Shaping a Minibinder for TolB

How does a small protein hold on to a stretch of β-strands where greasy side chains, exposed backbone and charges lie side by side? It must cover the grease without stranding polar groups away from water. That is the problem this site on the bacterial protein TolB sets a 91-residue minibinder. All structures and outcomes here are computed, not measured, and real binding may differ.

The target is: MYAIPVDGGEEAQLTNEPGLDDGPEFSPDGKHIWFNSVRSGLMQIYRMDAGGGNVTRMTHEESNNWFPHVSPDGQWIVYIAYKKGDVPPGSHPANKNVELRLMPAQGGPSLPLLSLFGGQGTINVNSWAPDSKKLAFVRYRVKP

The starting binder is: NNYYLLILKIPVLLTPSTNVKVTIYISTENKDVLEDIEELYEEYEEEASKLPPDPKLHIALYEEFLEKMNEIIQEYEEQGDEIYIGIEIGQ

Predicted complex (target, then binder):
């Protein structure tokens, strides 16, 4: 994973671990980067310092977890989860049953918020309202 | 046509010292959807009020409720109902 200054300075390598790293998002205070990585064998949510140090696995459940989004107040992470075995770990396809999940930004247990038909596009971009309370997400319709 | 609204304000003990409040907004033209979910939620509230303050027990009960609620929503959507869902997080 690499970072580049907005002013167009040189890019900096933040990680060199083999495997897929994806979905990077800075915390609101700029101190951390949240991302998903397959380095553990399942797609999991990780956090690191903005400079690339202190890489920490934040999720441990038996699912493939994608697209972490930090609430504007820095307290919460939302992500989507594909049940283990429904998809390859490096994949986030459309048209799958997925779970929207919540966890504390400091780590700890996660909660489901909703099971939905979705996947790709559900929360690929920032889903938090500025008040750090409301979530936006996309559900696919099941057509009869 | 009238859309009916159900608001569930669900406190969940996440750690021994931390609660999260999950607010779920459910809106649809079909009152039966909301009545079935409300009945399910009342059963959940009753069982939750009897649990000791153990996050694992509260999280497990909440997960069971959510699974059943999602099954209700899916069954009605398969019958053609349009159901709108909003989520709000608090403490």
């Amino acid at each position: 994973m690499y970072a580049i200054p907005v002013d167009g300075g040189e890019e900096a390598q933040l990680t060199n671990e083999p495997g897929l790293d994806d979905g990077p998002e800075f915390s609101p205070d700029g101190k951390h980067i949240w991302f998903n990585s397959v380095r553990s064998g399942l797609m999991q949510i990780y956090r690191m310092d903005a400079g690339g140090g202190n890489v920490t696995r934040m999720t441990h459940e038996e699912s493939n977890n994608w697209f972490p989004h930090v609430s504007p107040d820095g307290q919460w992470i939302v992500y989507i989860a594909y049940k283990k075995g429904d998809v390859p770990p490096g994949s986030h396809p459309a048209n799958k049953n997925v779970e929207l999940r919540l966890m504390p930004a400091q780590g700890g247990p996660s909660l489901p918020l909703l099971s939905l038909f979705g996947g790709q596009g559900t929360i690929n971009v920032n889903s938090w309202a500025p008040d750090s309370k409301k979530l936006a997400f996309v559900r696919y319709r099941v057509k009869p | 046509n009238n859309y009916y609204l159900l608001i569930l304000k669900i406190p969940v003990l996440l750690t021994p010292s931390t609660n999260v409040k999950v607010t779920i907004y459910i809106s649809t033209e079909n009152k039966d959807v909301l009545e079935d979910i409300e009945e399910l939620y009342e059963e959940y509230e009753e069982e939750a009020s009897k649990l000791p303050p153990d996050p694992k027990l509260h999280i497990a009960l909440y997960e069971e409720f959510l699974e059943k609620m999602n099954e209700i929503i899916q069954e009605y959507e398969e019958q053609g109902d349009e159901i709108y869902i909003g989520i709000e997080i608090g403490q």

Each candidate carries swaps in the binder and is compared with the parent, the best design so far.

In the binder's second helix, Glu63 touches TolB's Pro112, and in its third strand, Ile85 covers TolB's Leu114 and Phe137. What do Glu63Met and Ile85Asp do to binding? It is predicted to become far weaker. No reliable pose emerges, plausibly because aspartate brings charge onto grease, though either swap could be responsible.

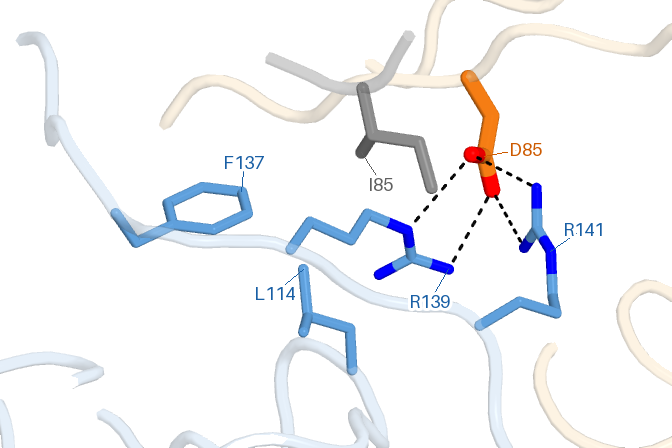
Ile85Asp beside TolB's Leu114 and Phe137, with the old side chain gray, the new one orange and the target blue. The close-ups each come from a single predicted structure, whose polar contacts are dashed; some don't hold up in repeat predictions, and the text doesn't count them.

Leu14, in the first strand, touches TolB's Trp76, Pro104, Pro109 and Leu111. Up, down or flat: where does Leu14Val send predicted binding? Up, and this becomes the parent. Valine keeps only Leu111, and contacts shift along the second helix, without clearly explaining the gain.

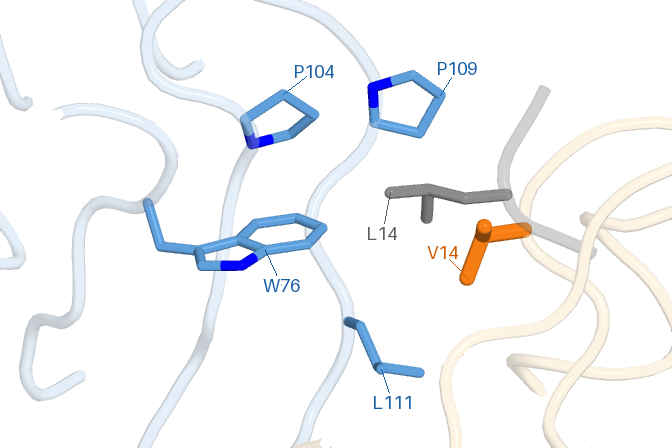
Leu14Val near TolB's Trp76 and Leu111.

On that helix, Met69 grazes TolB's Leu114, while Glu77 forms a salt bridge with TolB's Arg139. Is Met69Tyr with Glu77Gly neutral? No, it is predicted to be very harmful. No dependable pose remains, perhaps through added bulk, the lost bridge or glycine loosening the helix.

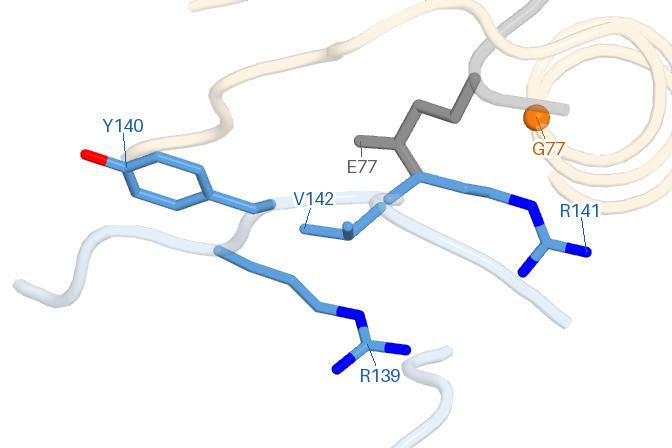
Glu77Gly near TolB's Arg139 and Arg141.

Helix residue Lys56 has no lasting contact with the target. What follows from Lys56Glu? Predicted binding hardly changes, and the parent stays. Glutamate finds no partner either, which probably makes the charge reversal harmless.

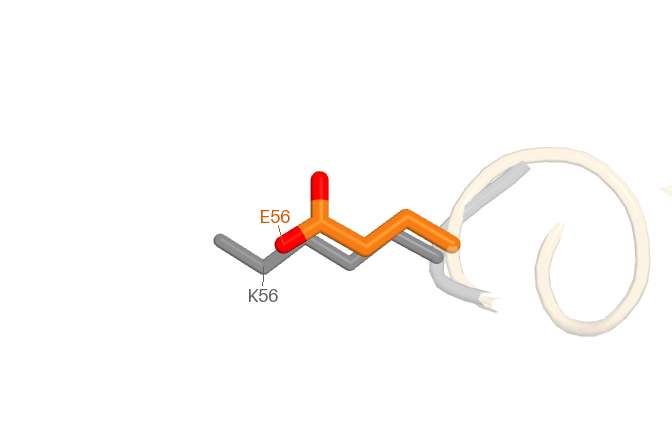
Lys56Glu, with no target residue close enough to draw.

The binder's Glu63 pairs with TolB's Arg101 but sits near its acidic Glu99, while helix residue Asn70 hydrogen-bonds to TolB's Asn97. Up, down or flat for Glu63Gln with Asn70Asp? About flat, in the prediction. Gln63 bonds to Glu99 and Asp70 loses the Asn97 bond, so gain and loss may cancel.

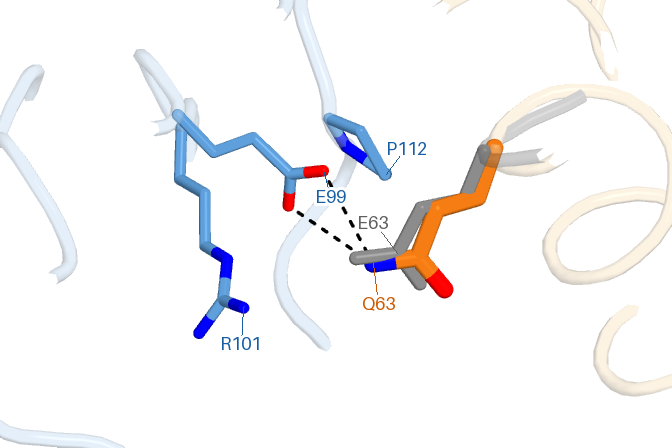
Glu63Gln near TolB's Glu99 and Arg101.

Helix residue Lys68 has no steady partner, while Glu88, in the third strand, rests against TolB's Lys133 and Lys134. Is Lys68Glu with Glu88Arg neutral? No, modelled binding weakens. Arg88 touches the same lysines, so repulsion is a reasonable suspect.

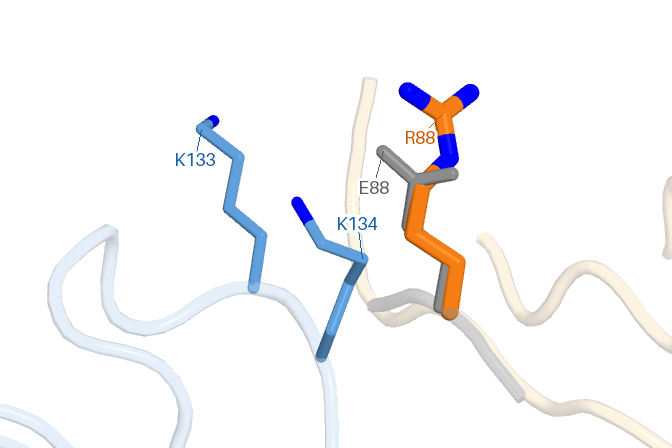
Glu88Arg beside TolB's Lys133 and Lys134.

Gln74, on the helix, hydrogen-bonds to TolB's Asn97 and leans on its Phe117. What does Gln74Glu do? It weakens predicted binding. Glutamate only brushes those residues, and the binder's Asn70 also loses its bond to Asn97. An amide can donate a hydrogen bond and a carboxylate cannot, which may be the difference.

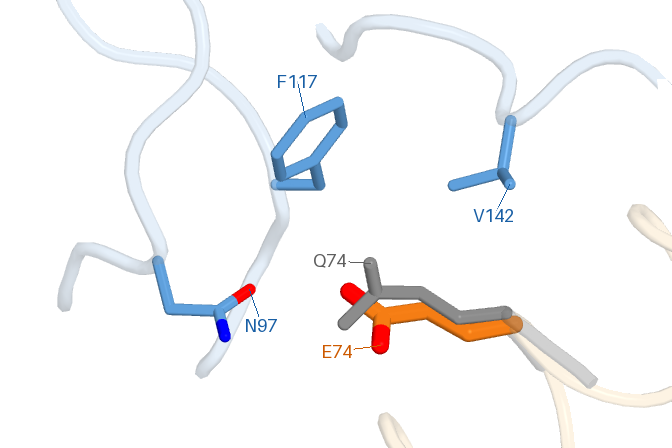
Gln74Glu near TolB's Asn97 and Phe117.

Helix residue Leu66 lies across TolB's Pro112, Leu113 and Leu114, a turn from Glu63 and its salt bridge. Which way do Glu63His and Leu66Tyr move predicted binding? Far down. Tyr66 hydrogen-bonds to TolB's Glu99 and Ser115, and His63 to the backbone of its Ser110, but the binder's Glu67 loses a salt bridge to TolB's Lys83. The rings may displace the helix.

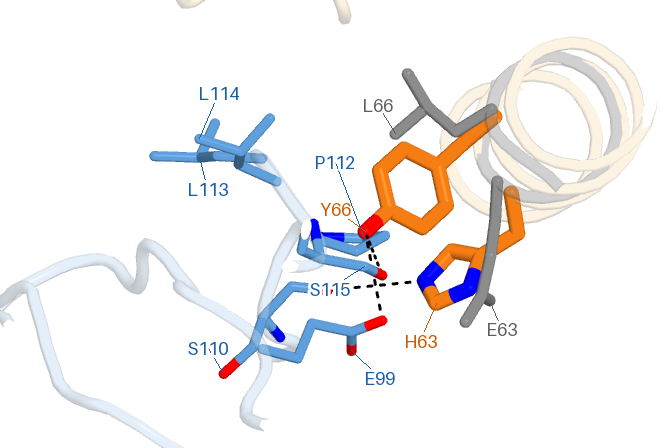
Leu66Tyr and Glu63His near TolB's Glu99, Ser110 and Ser115, with the old binder laid onto the new pose.

Loop residue Glu82 touches TolB's Arg141, and Glu88 lies against the target's lysine pair. Is Glu82Tyr with Glu88Trp neutral? No, it is predicted to hurt. Tyr82 keeps its neighbor, while Trp88 loses TolB's Lys133. Removing acids beside positive residues probably costs attraction.

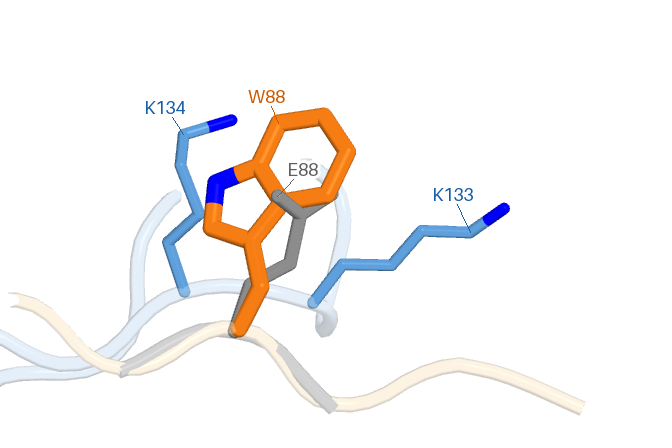
Glu88Trp beside TolB's Lys133 and Lys134.

At the binder's tail, Gln91 hydrogen-bonds to TolB's Gln75 and touches its Trp76. What comes of Gln91Tyr? Weaker binding is expected. Tyrosine keeps Trp76 and bonds to TolB's Asp73 instead, an exchange that leaves the decline unexplained.

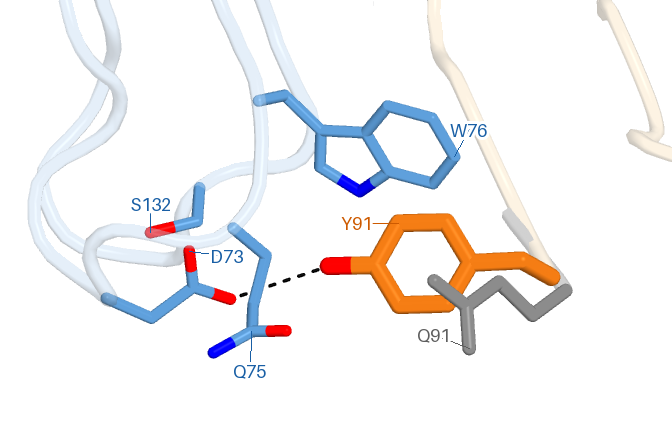
Gln91Tyr near TolB's Asp73, Gln75 and Trp76.

Ile24, in the second strand, just reaches TolB's Leu113, and Glu77 pairs with TolB's Arg139. Up, down or flat for Ile24Phe with Glu77Tyr? Sharply down, as computed. Both rings make contact, but the salt bridge disappears. That loss or crowding by Phe24 could be to blame.

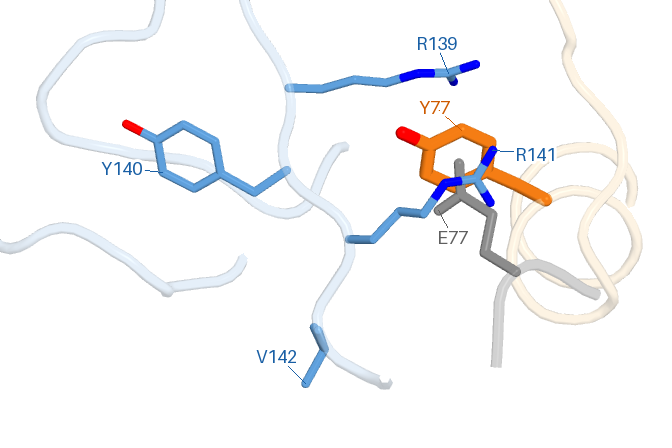
Glu77Tyr beside TolB's Arg139 and Arg141.

The backbone of loop residue Ile83 bonds to TolB's Arg139, and Ile85 touches that arginine and TolB's Leu114. Is Ile83Gly with Ile85Leu neutral? No, predicted binding falls steeply. No convincing pose is found. Isoleucine's branched side chain favors an extended backbone, so losing both may unsettle the third strand.

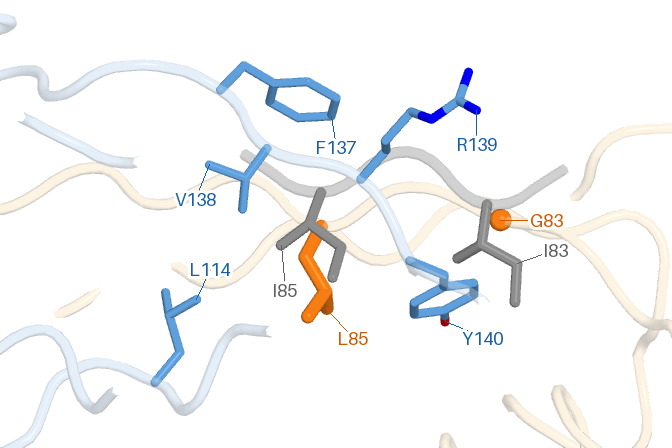
Ile85Leu and Ile83Gly near TolB's Leu114, Phe137 and Arg139.

The binder's Asn70 and Gln74 both bond to TolB's Asn97. What happens with Asn70Asp and Gln74Glu? Modelled binding weakens. Neither acid keeps its bond, and Glu74 now rests on TolB's Val142. Gln74Glu hurts on its own, so it may account for this result.

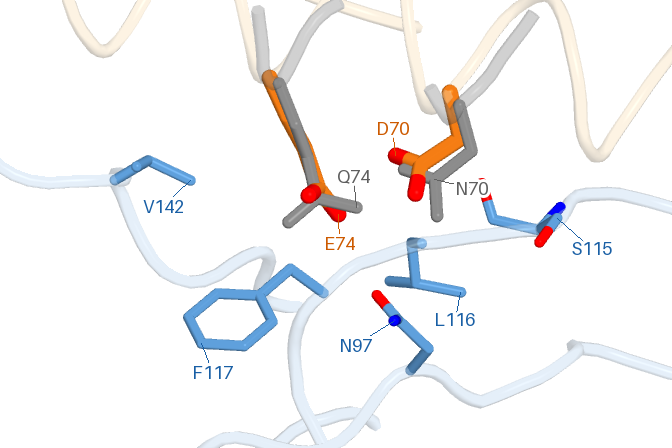
Asn70Asp and Gln74Glu near TolB's Asn97 and Val142.

Return to Ile24, at the fringe of TolB's Leu113. Does Ile24Val move predicted binding up, down or nowhere? Essentially nowhere. Valine has no steady target contact, suggesting that the original light touch adds little.

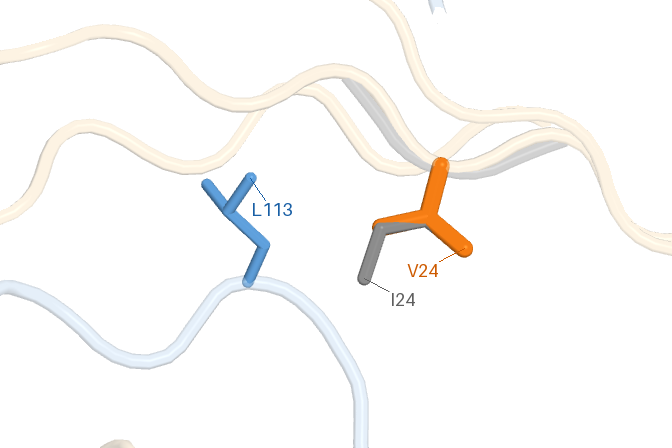
Ile24Val near TolB's Leu113.

Val22, in the second strand, meets TolB's Leu113, while Asn70 bonds to the target's Asn97. Is Val22Arg with Asn70Gln neutral? No, a large loss is predicted. Arg22 still touches Leu113, but Gln70 misses the bond, and several binder residues leave TolB's Leu111. A long, charged side chain may disrupt this greasy patch.

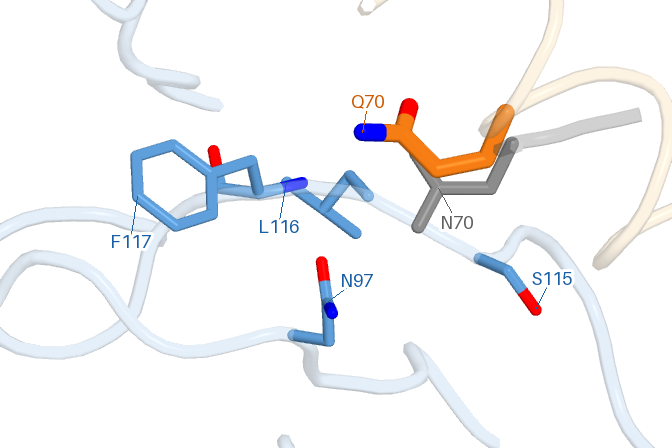
Asn70Gln near TolB's Asn97, Ser115 and Leu116.

Leu66 covers TolB's Pro112 through Leu114. What is the consequence of Leu66Phe alone? Far weaker predicted binding. Phenylalanine keeps those contacts and adds TolB's Ser115, yet neighboring contacts rearrange much as with tyrosine. This space seems too tight for a ring.

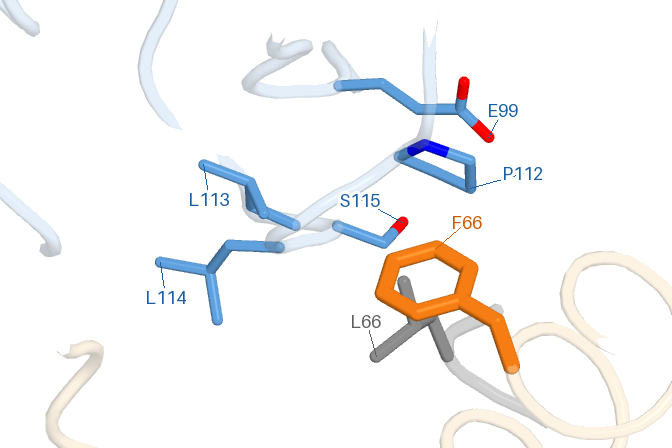
Leu66Phe against TolB's Pro112 through Ser115.

Besides bonding to TolB's Asn97, the binder's Asn70 nestles against the target's Ser115 and Leu116. Up, down or flat for Asn70Tyr? Far down, by prediction. The binder has no trustworthy pose, probably because the ring cannot fit where the small amide sits.

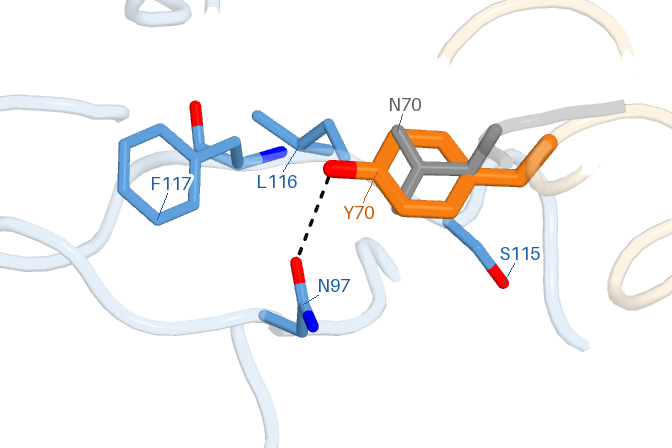
Asn70Tyr near TolB's Asn97, Ser115 and Leu116.

Ile87, in the third strand, covers TolB's Leu113, Leu114 and Phe137, while Glu63 faces TolB's Glu99 and Arg101. Is Glu63Gln with Ile87Leu neutral? No, it is predicted to help, and this becomes the parent. Gln63 gives up the salt bridge but replaces a like-charge encounter with a hydrogen bond to Glu99. Leu87 leaves Leu114 and bonds backbone to backbone with TolB's Leu135. Either swap may contribute, since neither is tested alone.

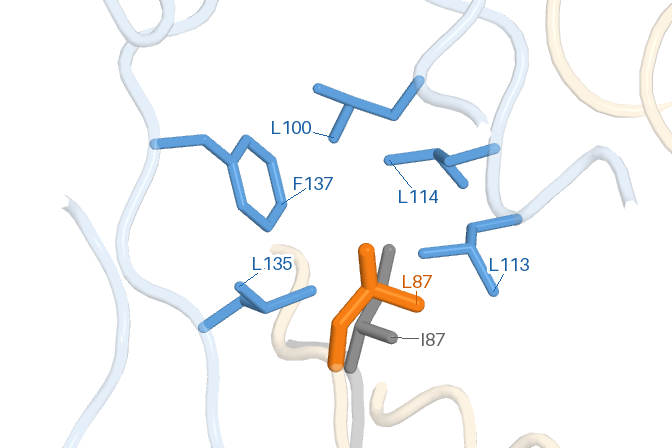
Ile87Leu among TolB's Leu113, Leu135 and Phe137.

Val14 touches only TolB's Leu111, and helix residue Glu78 touches its Val142. What do Val14Leu and Glu78Lys do? Predicted binding strengthens, and both are kept. Leu14 spreads over TolB's Trp76, Pro104, Pro109, Ser110 and Leu111, while Lys78 stays on Val142. Broader packing may help, but valine outranks leucine in the starting background, so the gain may depend on Lys78 or the intervening swaps.

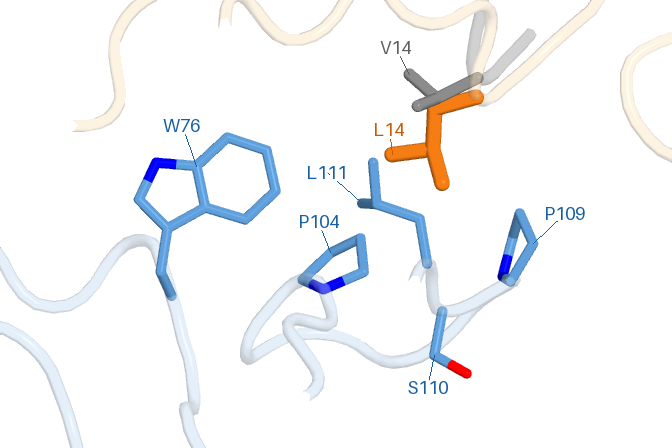
Val14Leu near TolB's Trp76, Pro104, Pro109 and Leu111.

This candidate is the best overall, predicted to bind far better than the start, from which it differs by Glu63Gln, Glu78Lys and Ile87Leu.

Its sequence is: NNYYLLILKIPVLLTPSTNVKVTIYISTENKDVLEDIEELYEEYEEEASKLPPDPKLHIALYQEFLEKMNEIIQEYEKQGDEIYIGLEIGQ

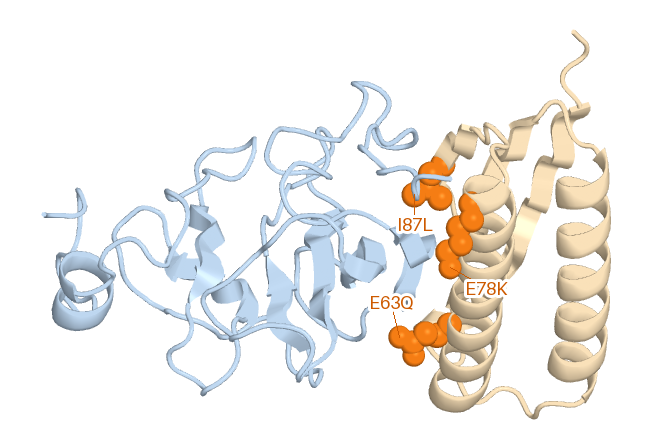
The final complex, with TolB pale blue, the binder pale orange and side chains that differ from the start as orange spheres.

So what does TolB want? The predictions favor aliphatic side chains at binder positions 22, 66, 85, 87 and 89, covering the patch around TolB's Leu113, Leu114 and Phe137, with backbone bonds from positions 83, 87 and 89 securing the edge. Position 14 takes leucine or valine, depending on context. Around this core, they favor asparagine at 70 and glutamine at 74 facing TolB's Asn97, probably glutamine at 63 facing its Glu99, and acids at 77, 82 and 88 beside its arginines and lysines.

They disfavor rings at binder positions 66 and 70 and an acid at 74. Paired swaps also caution, less directly, against charge at 22 or 85, glycine at 77 or 83, and a positive residue at 88. At this site, a side chain that fits appears to matter more than one that touches more.